# Reading a nanobody interface on GldM, one substitution at a time

Our target today is the GldM C-terminal domain-containing protein from Hymenobacter, a protein associated with gliding motility. The binder is a nanobody of 116 residues, and we number both chains sequentially from the first residue shown.

Target, GldM domain: MKKLLLPLALLSTEWASAQTACPVPQLKVFHNEQEISATGSPMVPTVTLKLTNDPACATPVSYQIKKAEMALIRGRRPVLPARLIQGSEVDMTSFAKYAQPGDRIYIEVLDMVATTAGSQAKPYQMVPEQNIHLNWVLTK

Binder, starting nanobody: EVQLVESGGGLVQAGGSLRLSCAASGSTFSKDTVGWYRQAPGKQRVVVASIDDEGDTIYSNSVKGRFTISRDNAKNTVYLQMNSLKPEDTAVYYCWLARRILTDYWGQGTQVTVSS

Predicted structure:
Amino acid sequence: MKKLLLPLALLSTEWASAQTACPVPQLKVFHNEQEISATGSPMVPTVTLKLTNDPACATPVSYQIKKAEMALIRGRRPVLPARLIQGSEVDMTSFAKYAQPGDRIYIEVLDMVATTAGSQAKPYQMVPEQNIHLNWVLTK
Amino acid sequence: EVQLVESGGGLVQAGGSLRLSCAASGSTFSKDTVGWYRQAPGKQRVVVASIDDEGDTIYSNSVKGRFTISRDNAKNTVYLQMNSLKPEDTAVYYCWLARRILTDYWGQGTQVTVSS
């Protein structure tokens, strides 16, 4: 992952306003159709990643994750290689074997499509400095 | 960019020992998590052991008590001491390094073959 330092142009990213009328969607994690708490939840054997509209969104947009990355983090460092996720369904077994309470699962969306009412799905332009991500803190 | 070069693989009889080495290029090795993965024929690449910048280790259950991971930060090198080798340890062993959360580097692999 490469992060670009952009100059202080505080007024706009033309991509965000041109793609949809909504703020960037929120990444959430579900197990068996129930959202789990990212601020503290135990490891589970499977999760579903979902993108939900920002509450300020006036027009419903449907989002579909195409690719994501996931890492198991202890302290400030990864414990294992990052995992590339195709789609939104994730088998957590490889991380579950080594995870400990206090670890976190870092998840970042790499590629997604958006569908507004009456339109076909089209790629969502990712803004480099406004990535869609989640830190899920693991408990017992 | 980081380059990883493994050495120390080979053919050994069951019950024997080998020591794998992996040399990393670059200047910040001491802050990286480094480790070893292996891939047996027809199987997925799986973790063997890792060691982070604070010295905390992870071992798969199949190698605990037999394998020891260590690092020498002065030489930018991670080691895997493999004792009491079994035929099921036969695999290509890959060195792995994580410098940042989503940036991983892999070596080319070294073959370990354990004959019965």

One caution first. Every structure here is a computer model, every effect on binding is an estimate from such models, and none of it has been tested at the bench.

Now the site. On the target, a loop running from Arg74 to Ala82 supplies arginines (Arg74, Arg76, Arg77) and then a greasy stretch: Pro78, Val79, Leu80, Pro81. Beside it lie strand residues Glu69, Ala71, Ile73, Arg104, Tyr106 and Glu108, and Tyr98 comes from a helix.

On the binder, Trp96 covers Val79, Leu80 and Pro81. Ile58 and the framework residue Val47 pack around Tyr98, while Ile101 and Leu102 reach the strands. Thr33 and Ser50 use their side chains to hydrogen bond the target's backbone at Pro78 and Val79. Asp53 forms a salt bridge with Arg77. Lys31 and Arg99 also meet Arg77, but through their own backbones.

Each mutant is compared with the best design so far, which I call the template.

## Trp96 to Tyr

Our first mutant changes Trp96, in CDR3, to Tyr. It is predicted to bind the target much worse, so the template stays as it is. In the template, Trp96 packs on target residues Val79, Leu80 and Pro81. With Tyr96, the model finds no placement it trusts. Tyr is still aromatic, but it is smaller and more polar, which probably suits this greasy patch less well.

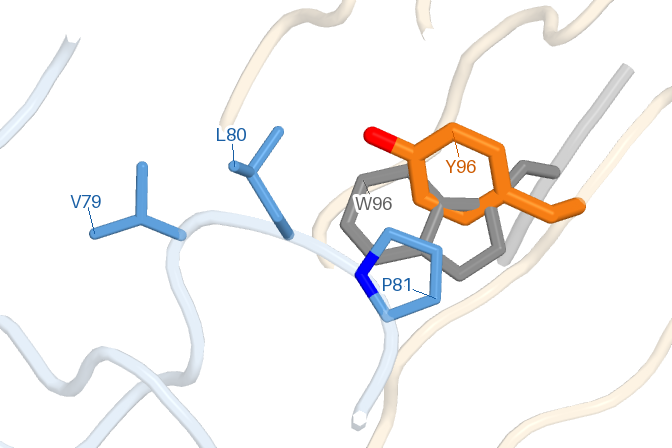
Close-up of Trp96 to Tyr, with the old side chain in gray, the new one in orange and target residues Val79, Leu80 and Pro81 in blue. Throughout, dashed lines are the polar contacts of just the one model drawn; only those that persist from model to model count as bonds in the text.

## Ser50 to Ala with Ile101 to Val

Next, a double mutant: Ser50 to Ala in CDR2 and Ile101 to Val in CDR3. The predicted verdict is an impaired binder, and the template is kept. Ser50 had bonded the backbone of target Val79, and Ile101 had packed on Ile73 and Tyr106. Neither contact can be read in the mutant, whose pose is uncertain. Ala cannot make the side-chain hydrogen bond, and Val is a little smaller than Ile. Either loss could matter, and the pair cannot tell us which does.

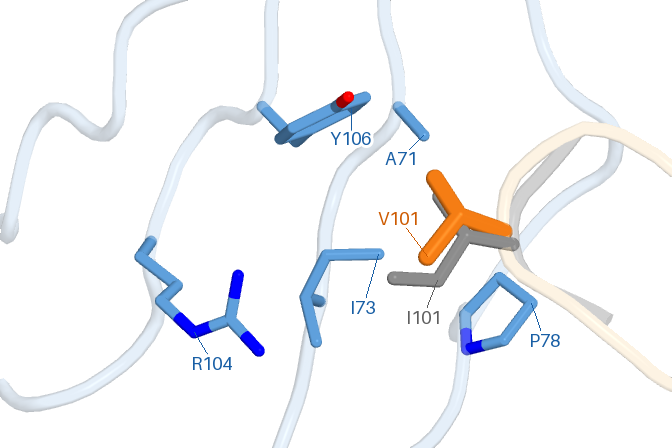
Close-up of Ile101 to Val, with target residues Ala71, Ile73, Pro78, Arg104 and Tyr106.

## Ser50 to Val

Here Ser50 changes alone, to Val. The predicted strength of binding shrinks markedly, and the template does not change. The Ser side chain hydrogen bonds the backbone of target Val79, and Val has no polar group to replace it. The model offers no reliable pose for the mutant, so the lost hydrogen bond is a likely reason rather than an observed one.

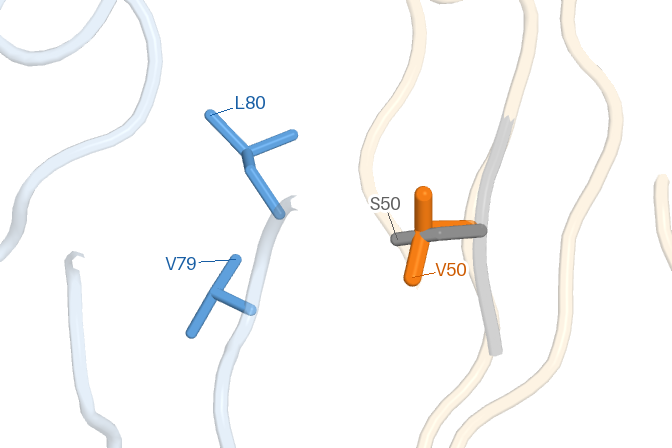
Close-up of Ser50 to Val, with target residues Val79 and Leu80.

## Ser50 to Tyr

The same position now takes Tyr. Relative to the template, this substitution is predicted to be strongly detrimental to binding, and it is not carried forward. Tyr does bring a hydroxyl, as Ser does, but on a far larger side chain. The likely problem is size, where a small residue had bonded the Val79 backbone. Again the modelled pose is too uncertain to show the new contacts.

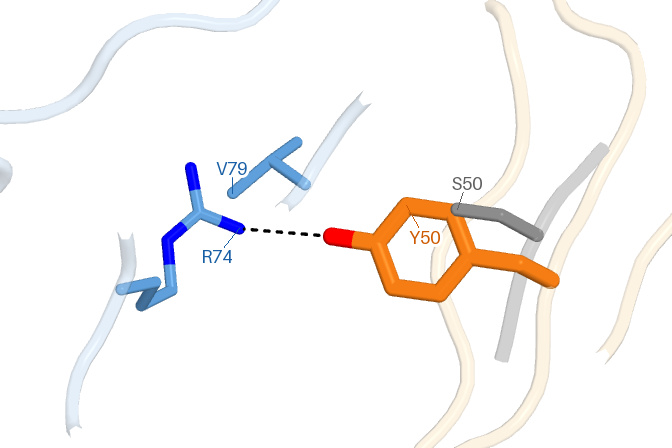
Close-up of Ser50 to Tyr, with target residues Arg74 and Val79.

## Thr33 to Phe with Ala98 to Pro

This mutant pairs Thr33 to Phe, in CDR1, with Ala98 to Pro, in CDR3. Predicted affinity decreases sharply, and the template remains. Both positions meet target Pro78: Thr33 hydrogen bonds its backbone, and Ala98 packs on it. Phe cannot form that side-chain hydrogen bond, and Pro is a more rigid residue than Ala. Either change might disturb the fit, but with no dependable pose and two edits at once, the blame cannot be divided.

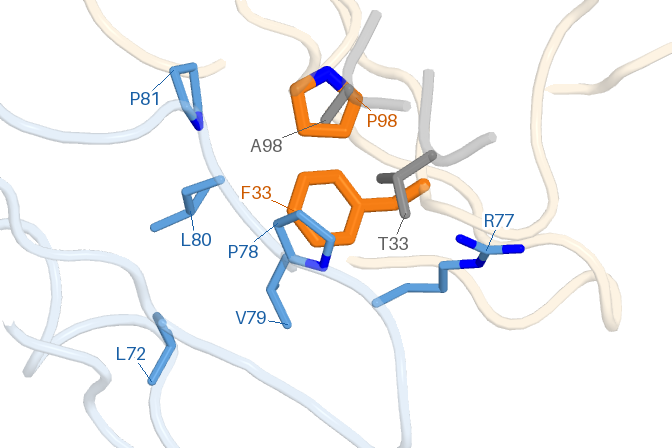
Close-up of Thr33 to Phe and Ala98 to Pro, laid onto the earlier design's pose, with target residues Leu72, Arg77, Pro78, Val79, Leu80 and Pro81.

## Ser50 to Asp

Back to position 50, this time with Asp. The mutant's complex with the target is predicted to form far less readily, so Ser50 stays in the template. Asp is polar and not much larger than Ser, but it carries a negative charge. That charge may be poorly suited to a spot beside Val79 where a neutral hydroxyl had served. The model settles on no clear arrangement that would test the idea.

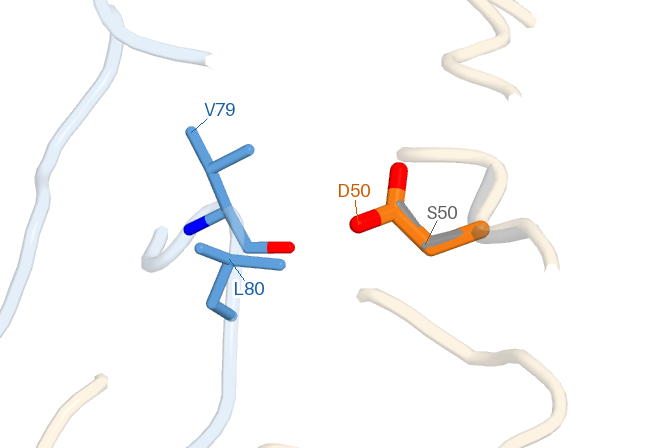
Close-up of Ser50 to Asp, laid onto the earlier design's pose, with target residues Val79 and Leu80.

## Lys31 to Asp with Arg99 to Glu

Two charges flip in this mutant: Lys31 to Asp in CDR1 and Arg99 to Glu in CDR3. It is predicted to bind the target better, and both substitutions enter the template. Residue 31 keeps its backbone hydrogen bond to target Arg77. Residue 99 loses its own and now only brushes that arginine. The gain therefore does not come from more contacts. A plausible reason is charge, since two positive side chains near a target arginine become negative. The pair does not show how much each one contributes.

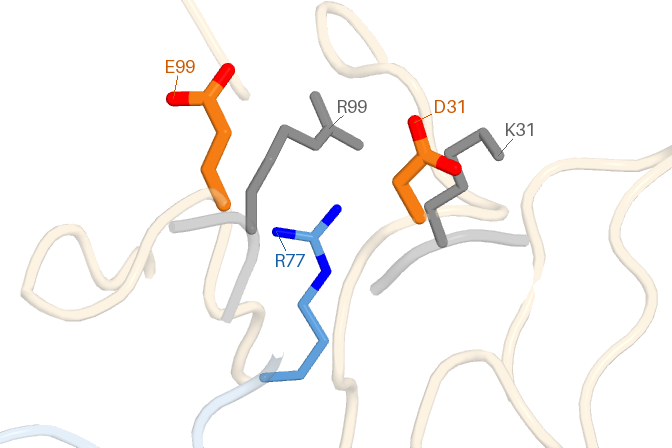
Close-up of Lys31 to Asp and Arg99 to Glu, with target residue Arg77.

## Arg100 to Gly

On the new template, Arg100 in CDR3 becomes Gly. The predicted verdict is an improved binder, and Gly100 is carried forward. Arg100 had made only slight contact with target Pro78, and Gly100 lies lightly against Arg77 and Pro78. Little is lost by removing the side chain, and one more positive charge leaves the neighborhood of the target's arginines. That relief is the likeliest explanation.

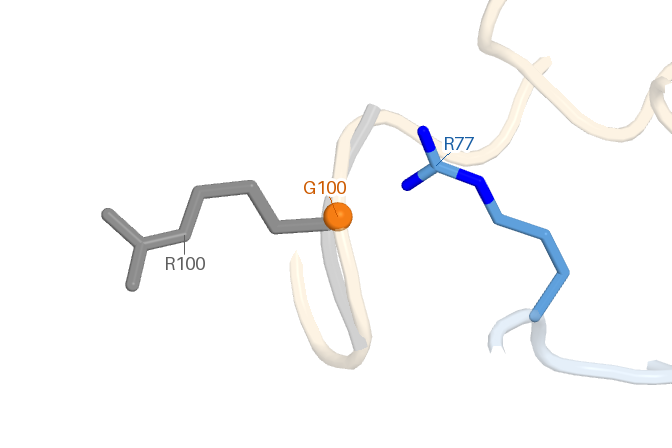
Close-up of Arg100 to Gly, with target residue Arg77.

## Ser50 to Trp with Gly100 to Tyr

Now two large aromatics arrive together: Ser50 to Trp and Gly100 to Tyr. The strength of binding is predicted to shrink severely, and the template is unchanged. Trp50 cannot reproduce the compact hydroxyl contact with the Val79 backbone, and Tyr100 puts bulk where Gly had only grazed Arg77 and Pro78. Crowding is a reasonable suspicion at both places. The pose is unresolved, though, and the two effects cannot be separated.

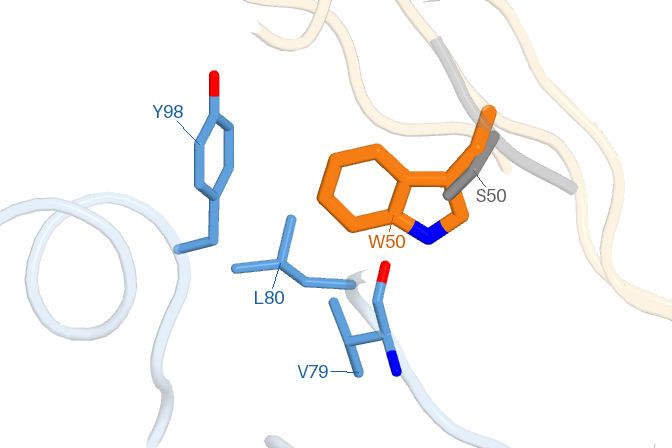
Close-up of Ser50 to Trp, with target residues Val79, Leu80 and Tyr98.

## Ile101 to Met

In this mutant Ile101 becomes Met. Relative to the template, the substitution is predicted to be neutral for binding, and Ile101 stays. Met101 still packs on target Ile73 and Tyr106, and Ala98 picks up packing on Pro78. Both side chains are greasy and similar in size, which probably explains why one can stand in for the other.

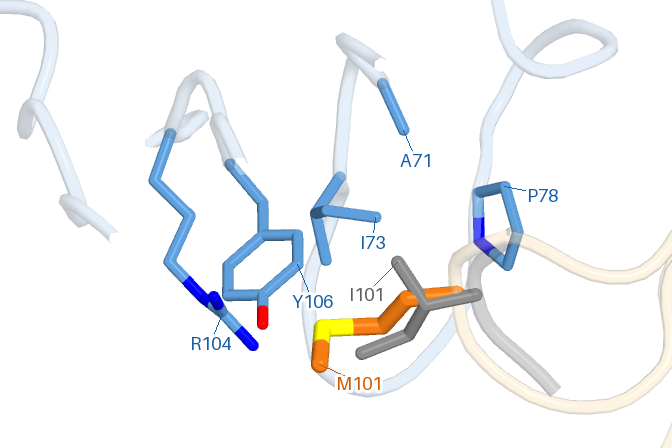
Close-up of Ile101 to Met, with target residues Ala71, Ile73, Pro78, Arg104 and Tyr106.

## Asp53 to Arg

Asp53, in CDR2, changes to Arg. Predicted affinity decreases, and the template keeps its Asp. In the current template, Asp53 forms its salt bridge with target Arg76. Arg53 does pack on Arg77, but it sets a positive charge close to both Arg76 and Arg77. An attraction has probably been exchanged for a repulsion, which the extra packing does not repay.

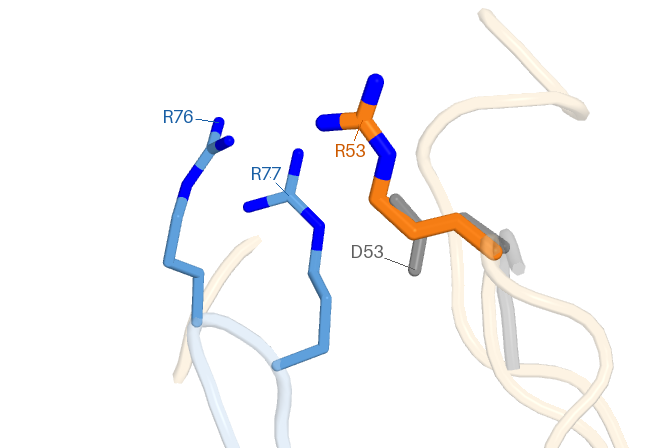
Close-up of Asp53 to Arg, with target residues Arg76 and Arg77.

## Thr33 to Tyr with Ile101 to Ser

The next pair is Thr33 to Tyr and Ile101 to Ser. This mutant's complex is predicted to form far less readily, and neither substitution is kept. Thr33 had bonded the Pro78 backbone, and Ile101 had packed on Ile73 and Tyr106. Tyr is much bulkier than Thr, and Ser is too small and polar to replace a greasy Ile. Both are plausible faults, but the model gives no firm pose and the pair gives no way to weigh them.

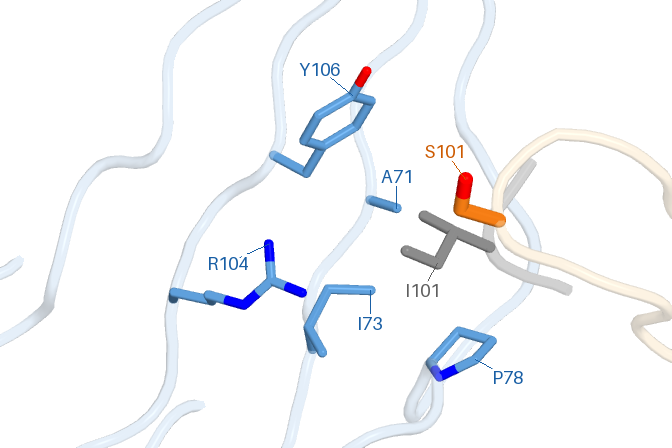
Close-up of Ile101 to Ser, laid onto the earlier design's pose, with target residues Ala71, Ile73, Pro78, Arg104 and Tyr106.

## Ile58 to Val with Leu102 to Gly

Here Ile58, in CDR2, becomes Val, and Leu102, in CDR3, becomes Gly. The mutant is predicted to bind the target worse, and the template holds. Val58 still packs on Val79 and Tyr98 but gives up Leu80. Leu102 had packed on Glu69, Tyr106 and Glu108, while Gly102 just grazes Glu69 and Ala82. Glu99 gains a backbone hydrogen bond to Arg77, yet that does not rescue the mutant. Lost greasy surface is the likely cause, and more of the packing disappears at 102, though the two were not tested apart.

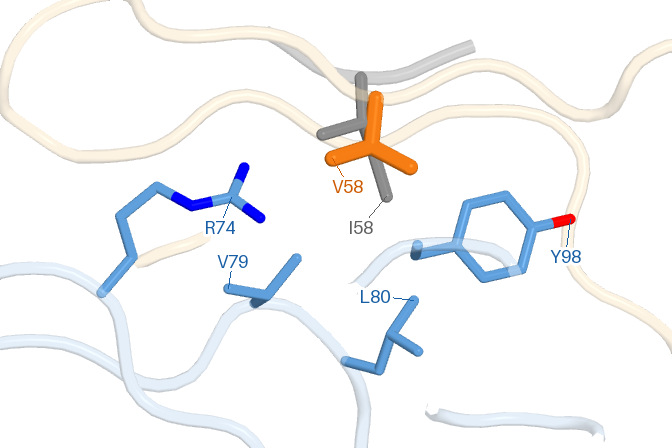
Close-up of Ile58 to Val, with target residues Arg74, Val79, Leu80 and Tyr98.

## Asp31 to Glu with Thr33 to Gln

Two CDR1 residues each become longer: Asp31 to Glu and Thr33 to Gln. The predicted verdict is a badly impaired binder, and the template stays. Gln33 keeps a side-chain hydrogen bond to the Pro78 backbone, but Glu31 loses its hold on Arg77. Elsewhere, Ser50 loses its bond to Val79, and Ile58 loses its packing on Val79 and Leu80. The added length may be shifting the loop, and which residue starts it remains open.

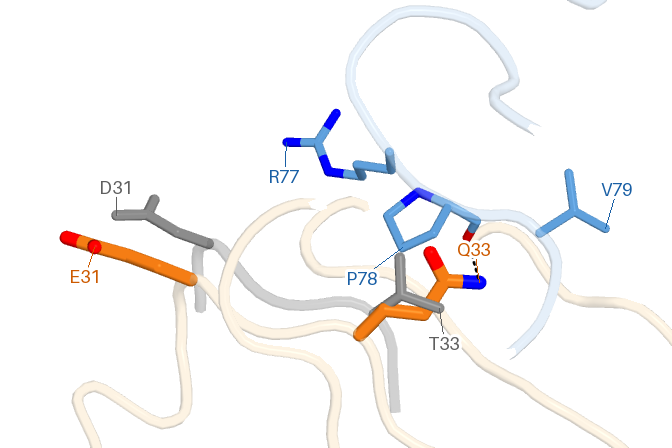
Close-up of Thr33 to Gln and Asp31 to Glu, with target residues Arg77, Pro78 and Val79.

## Gly100 to Tyr with Leu102 to Tyr

This mutant places Tyr at both 100 and 102. The strength of binding is predicted to shrink greatly, and the template is kept. Gly100 had touched Arg77 and Pro78 only lightly, and Leu102 had packed on Glu69, Tyr106 and Glu108. Two bulky, more polar side chains may not fit those places. The uncertain pose neither confirms this nor says which Tyr does more harm.

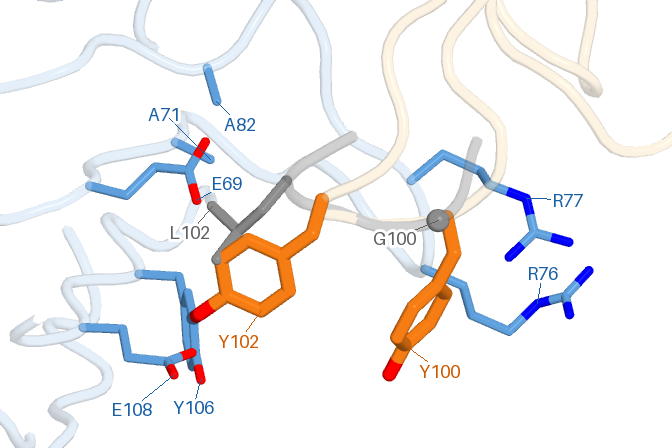
Close-up of Leu102 to Tyr and Gly100 to Tyr, with target residues Glu69, Ala71, Arg76, Arg77, Ala82, Tyr106 and Glu108.

## Thr33 to Ser

Thr33 now changes alone, to Ser. Relative to the template, this is predicted to be neutral for binding, and Thr33 remains. Ser33 keeps the side-chain hydrogen bond to the Pro78 backbone, and Trp96 gains packing on Val79. Ser and Thr share a hydroxyl and differ by one methyl group, so the hydroxyl on a small side chain is probably what counts here.

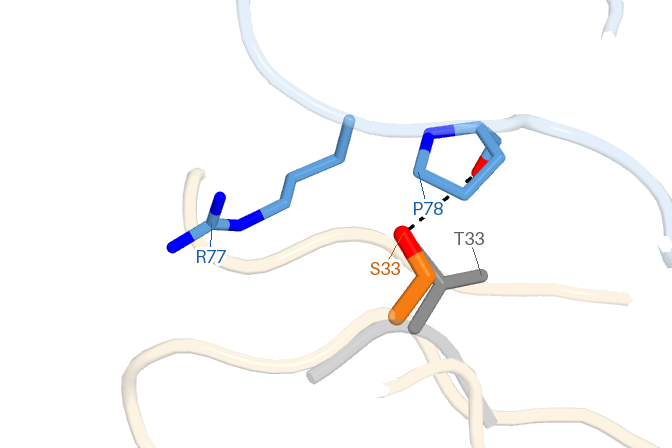
Close-up of Thr33 to Ser, with target residues Arg77 and Pro78.

## Asp104 to Asn

In CDR3, Asp104 becomes Asn. Predicted affinity increases, and Asn104 joins the template. Both residues pack on target Pro81, and both use the side chain to hydrogen bond the backbone of Ala82. The listed contacts are the same, so they do not explain the gain. What changes is charge: Asn is about the same size but neutral, which may suit this spot better.

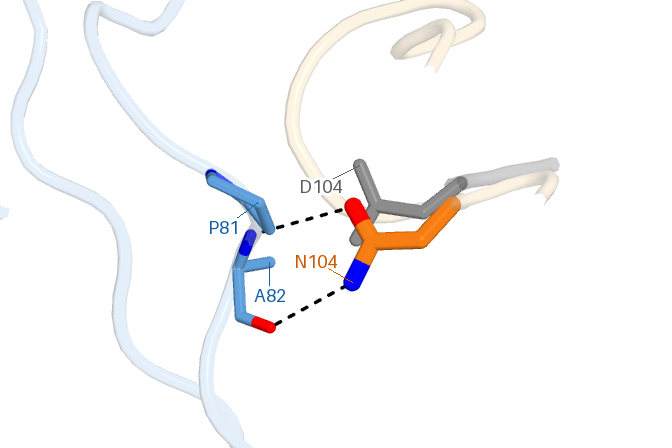
Close-up of Asp104 to Asn, with target residues Pro81 and Ala82.

## Thr33 to Asp with Tyr59 to Asp

This mutant puts Asp at two positions, Thr33 in CDR1 and Tyr59 in CDR2. Its complex with the target is predicted to form far less readily, and the template stands. Thr33 both packs on Pro78 and hydrogen bonds its backbone, while Tyr59 makes only marginal contact with Tyr98. Asp33 may put a charge where a neutral hydroxyl fits better. Without a trustworthy pose, the share owed to Asp59 is unknown.

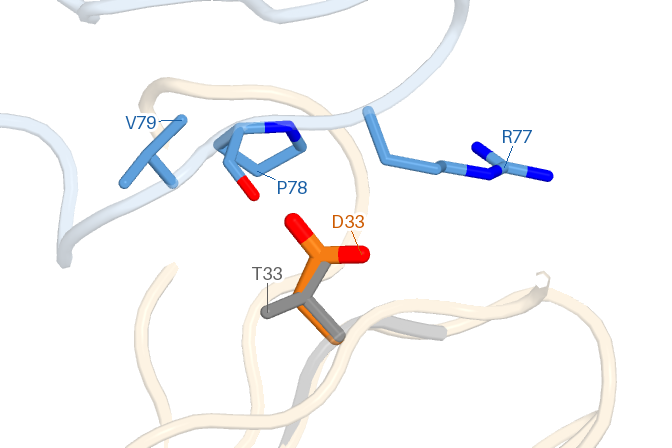
Close-up of Thr33 to Asp, laid onto the earlier design's pose, with target residues Arg77, Pro78 and Val79.

## The overall best design

The best design is the last template, which carries Lys31 to Asp, Arg99 to Glu, Arg100 to Gly and Asp104 to Asn. It is predicted to bind far better than the starting nanobody.

Best design, nanobody: EVQLVESGGGLVQAGGSLRLSCAASGSTFSDDTVGWYRQAPGKQRVVVASIDDEGDTIYSNSVKGRFTISRDNAKNTVYLQMNSLKPEDTAVYYCWLAEGILTNYWGQGTQVTVSS

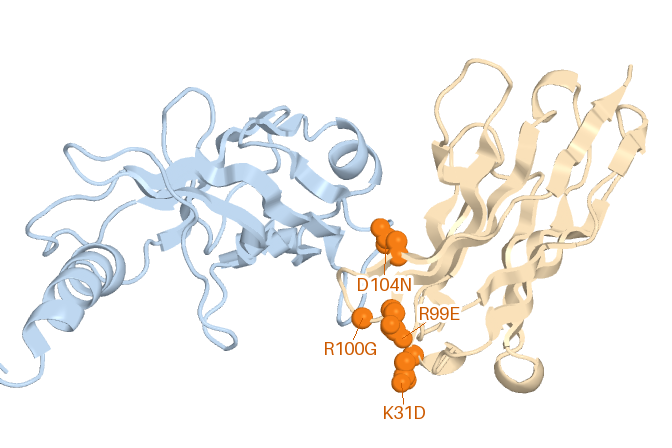
The whole final complex, with the target in pale blue, the binder in pale orange and the side chains that differ from the start shown as orange spheres.

## What this target wants from a binder

The predictions favor a greasy core framed by small polar contacts. At 96, keep Trp over Val79, Leu80 and Pro81; Tyr, the only alternative tried, does much worse. At 101, a greasy side chain of Ile's size works, and Met is equivalent. Ile58 and Leu102 appear to add useful packing, though they were trimmed only together. Framework residues Tyr37, Val47 and Trp106 also pack on the target, but were never varied.

At 50, the predictions favor Ser. Val, Tyr and Asp each fail alone, and the pairs containing Ala or Trp agree. At 33, they favor a small hydroxyl residue, Thr or Ser. Phe, Tyr, Gln and Asp all appear in poor mutants, but always with a second substitution.

Near Arg76 and Arg77, avoid positive charge. Asp53 is favored over Arg, and Gly100 over Arg. Asp31 and Glu99 help as a pair, with their separate shares unknown. Negative charge is not welcome everywhere, however: Asp fails at 50, and neutral Asn beats it at 104, beside Pro81 and Ala82.

Finally, be wary of bulk at 100, where Tyr appears only in failing pairs. The broad lesson is to match each side chain to its own small patch of the target, in size, polarity and charge.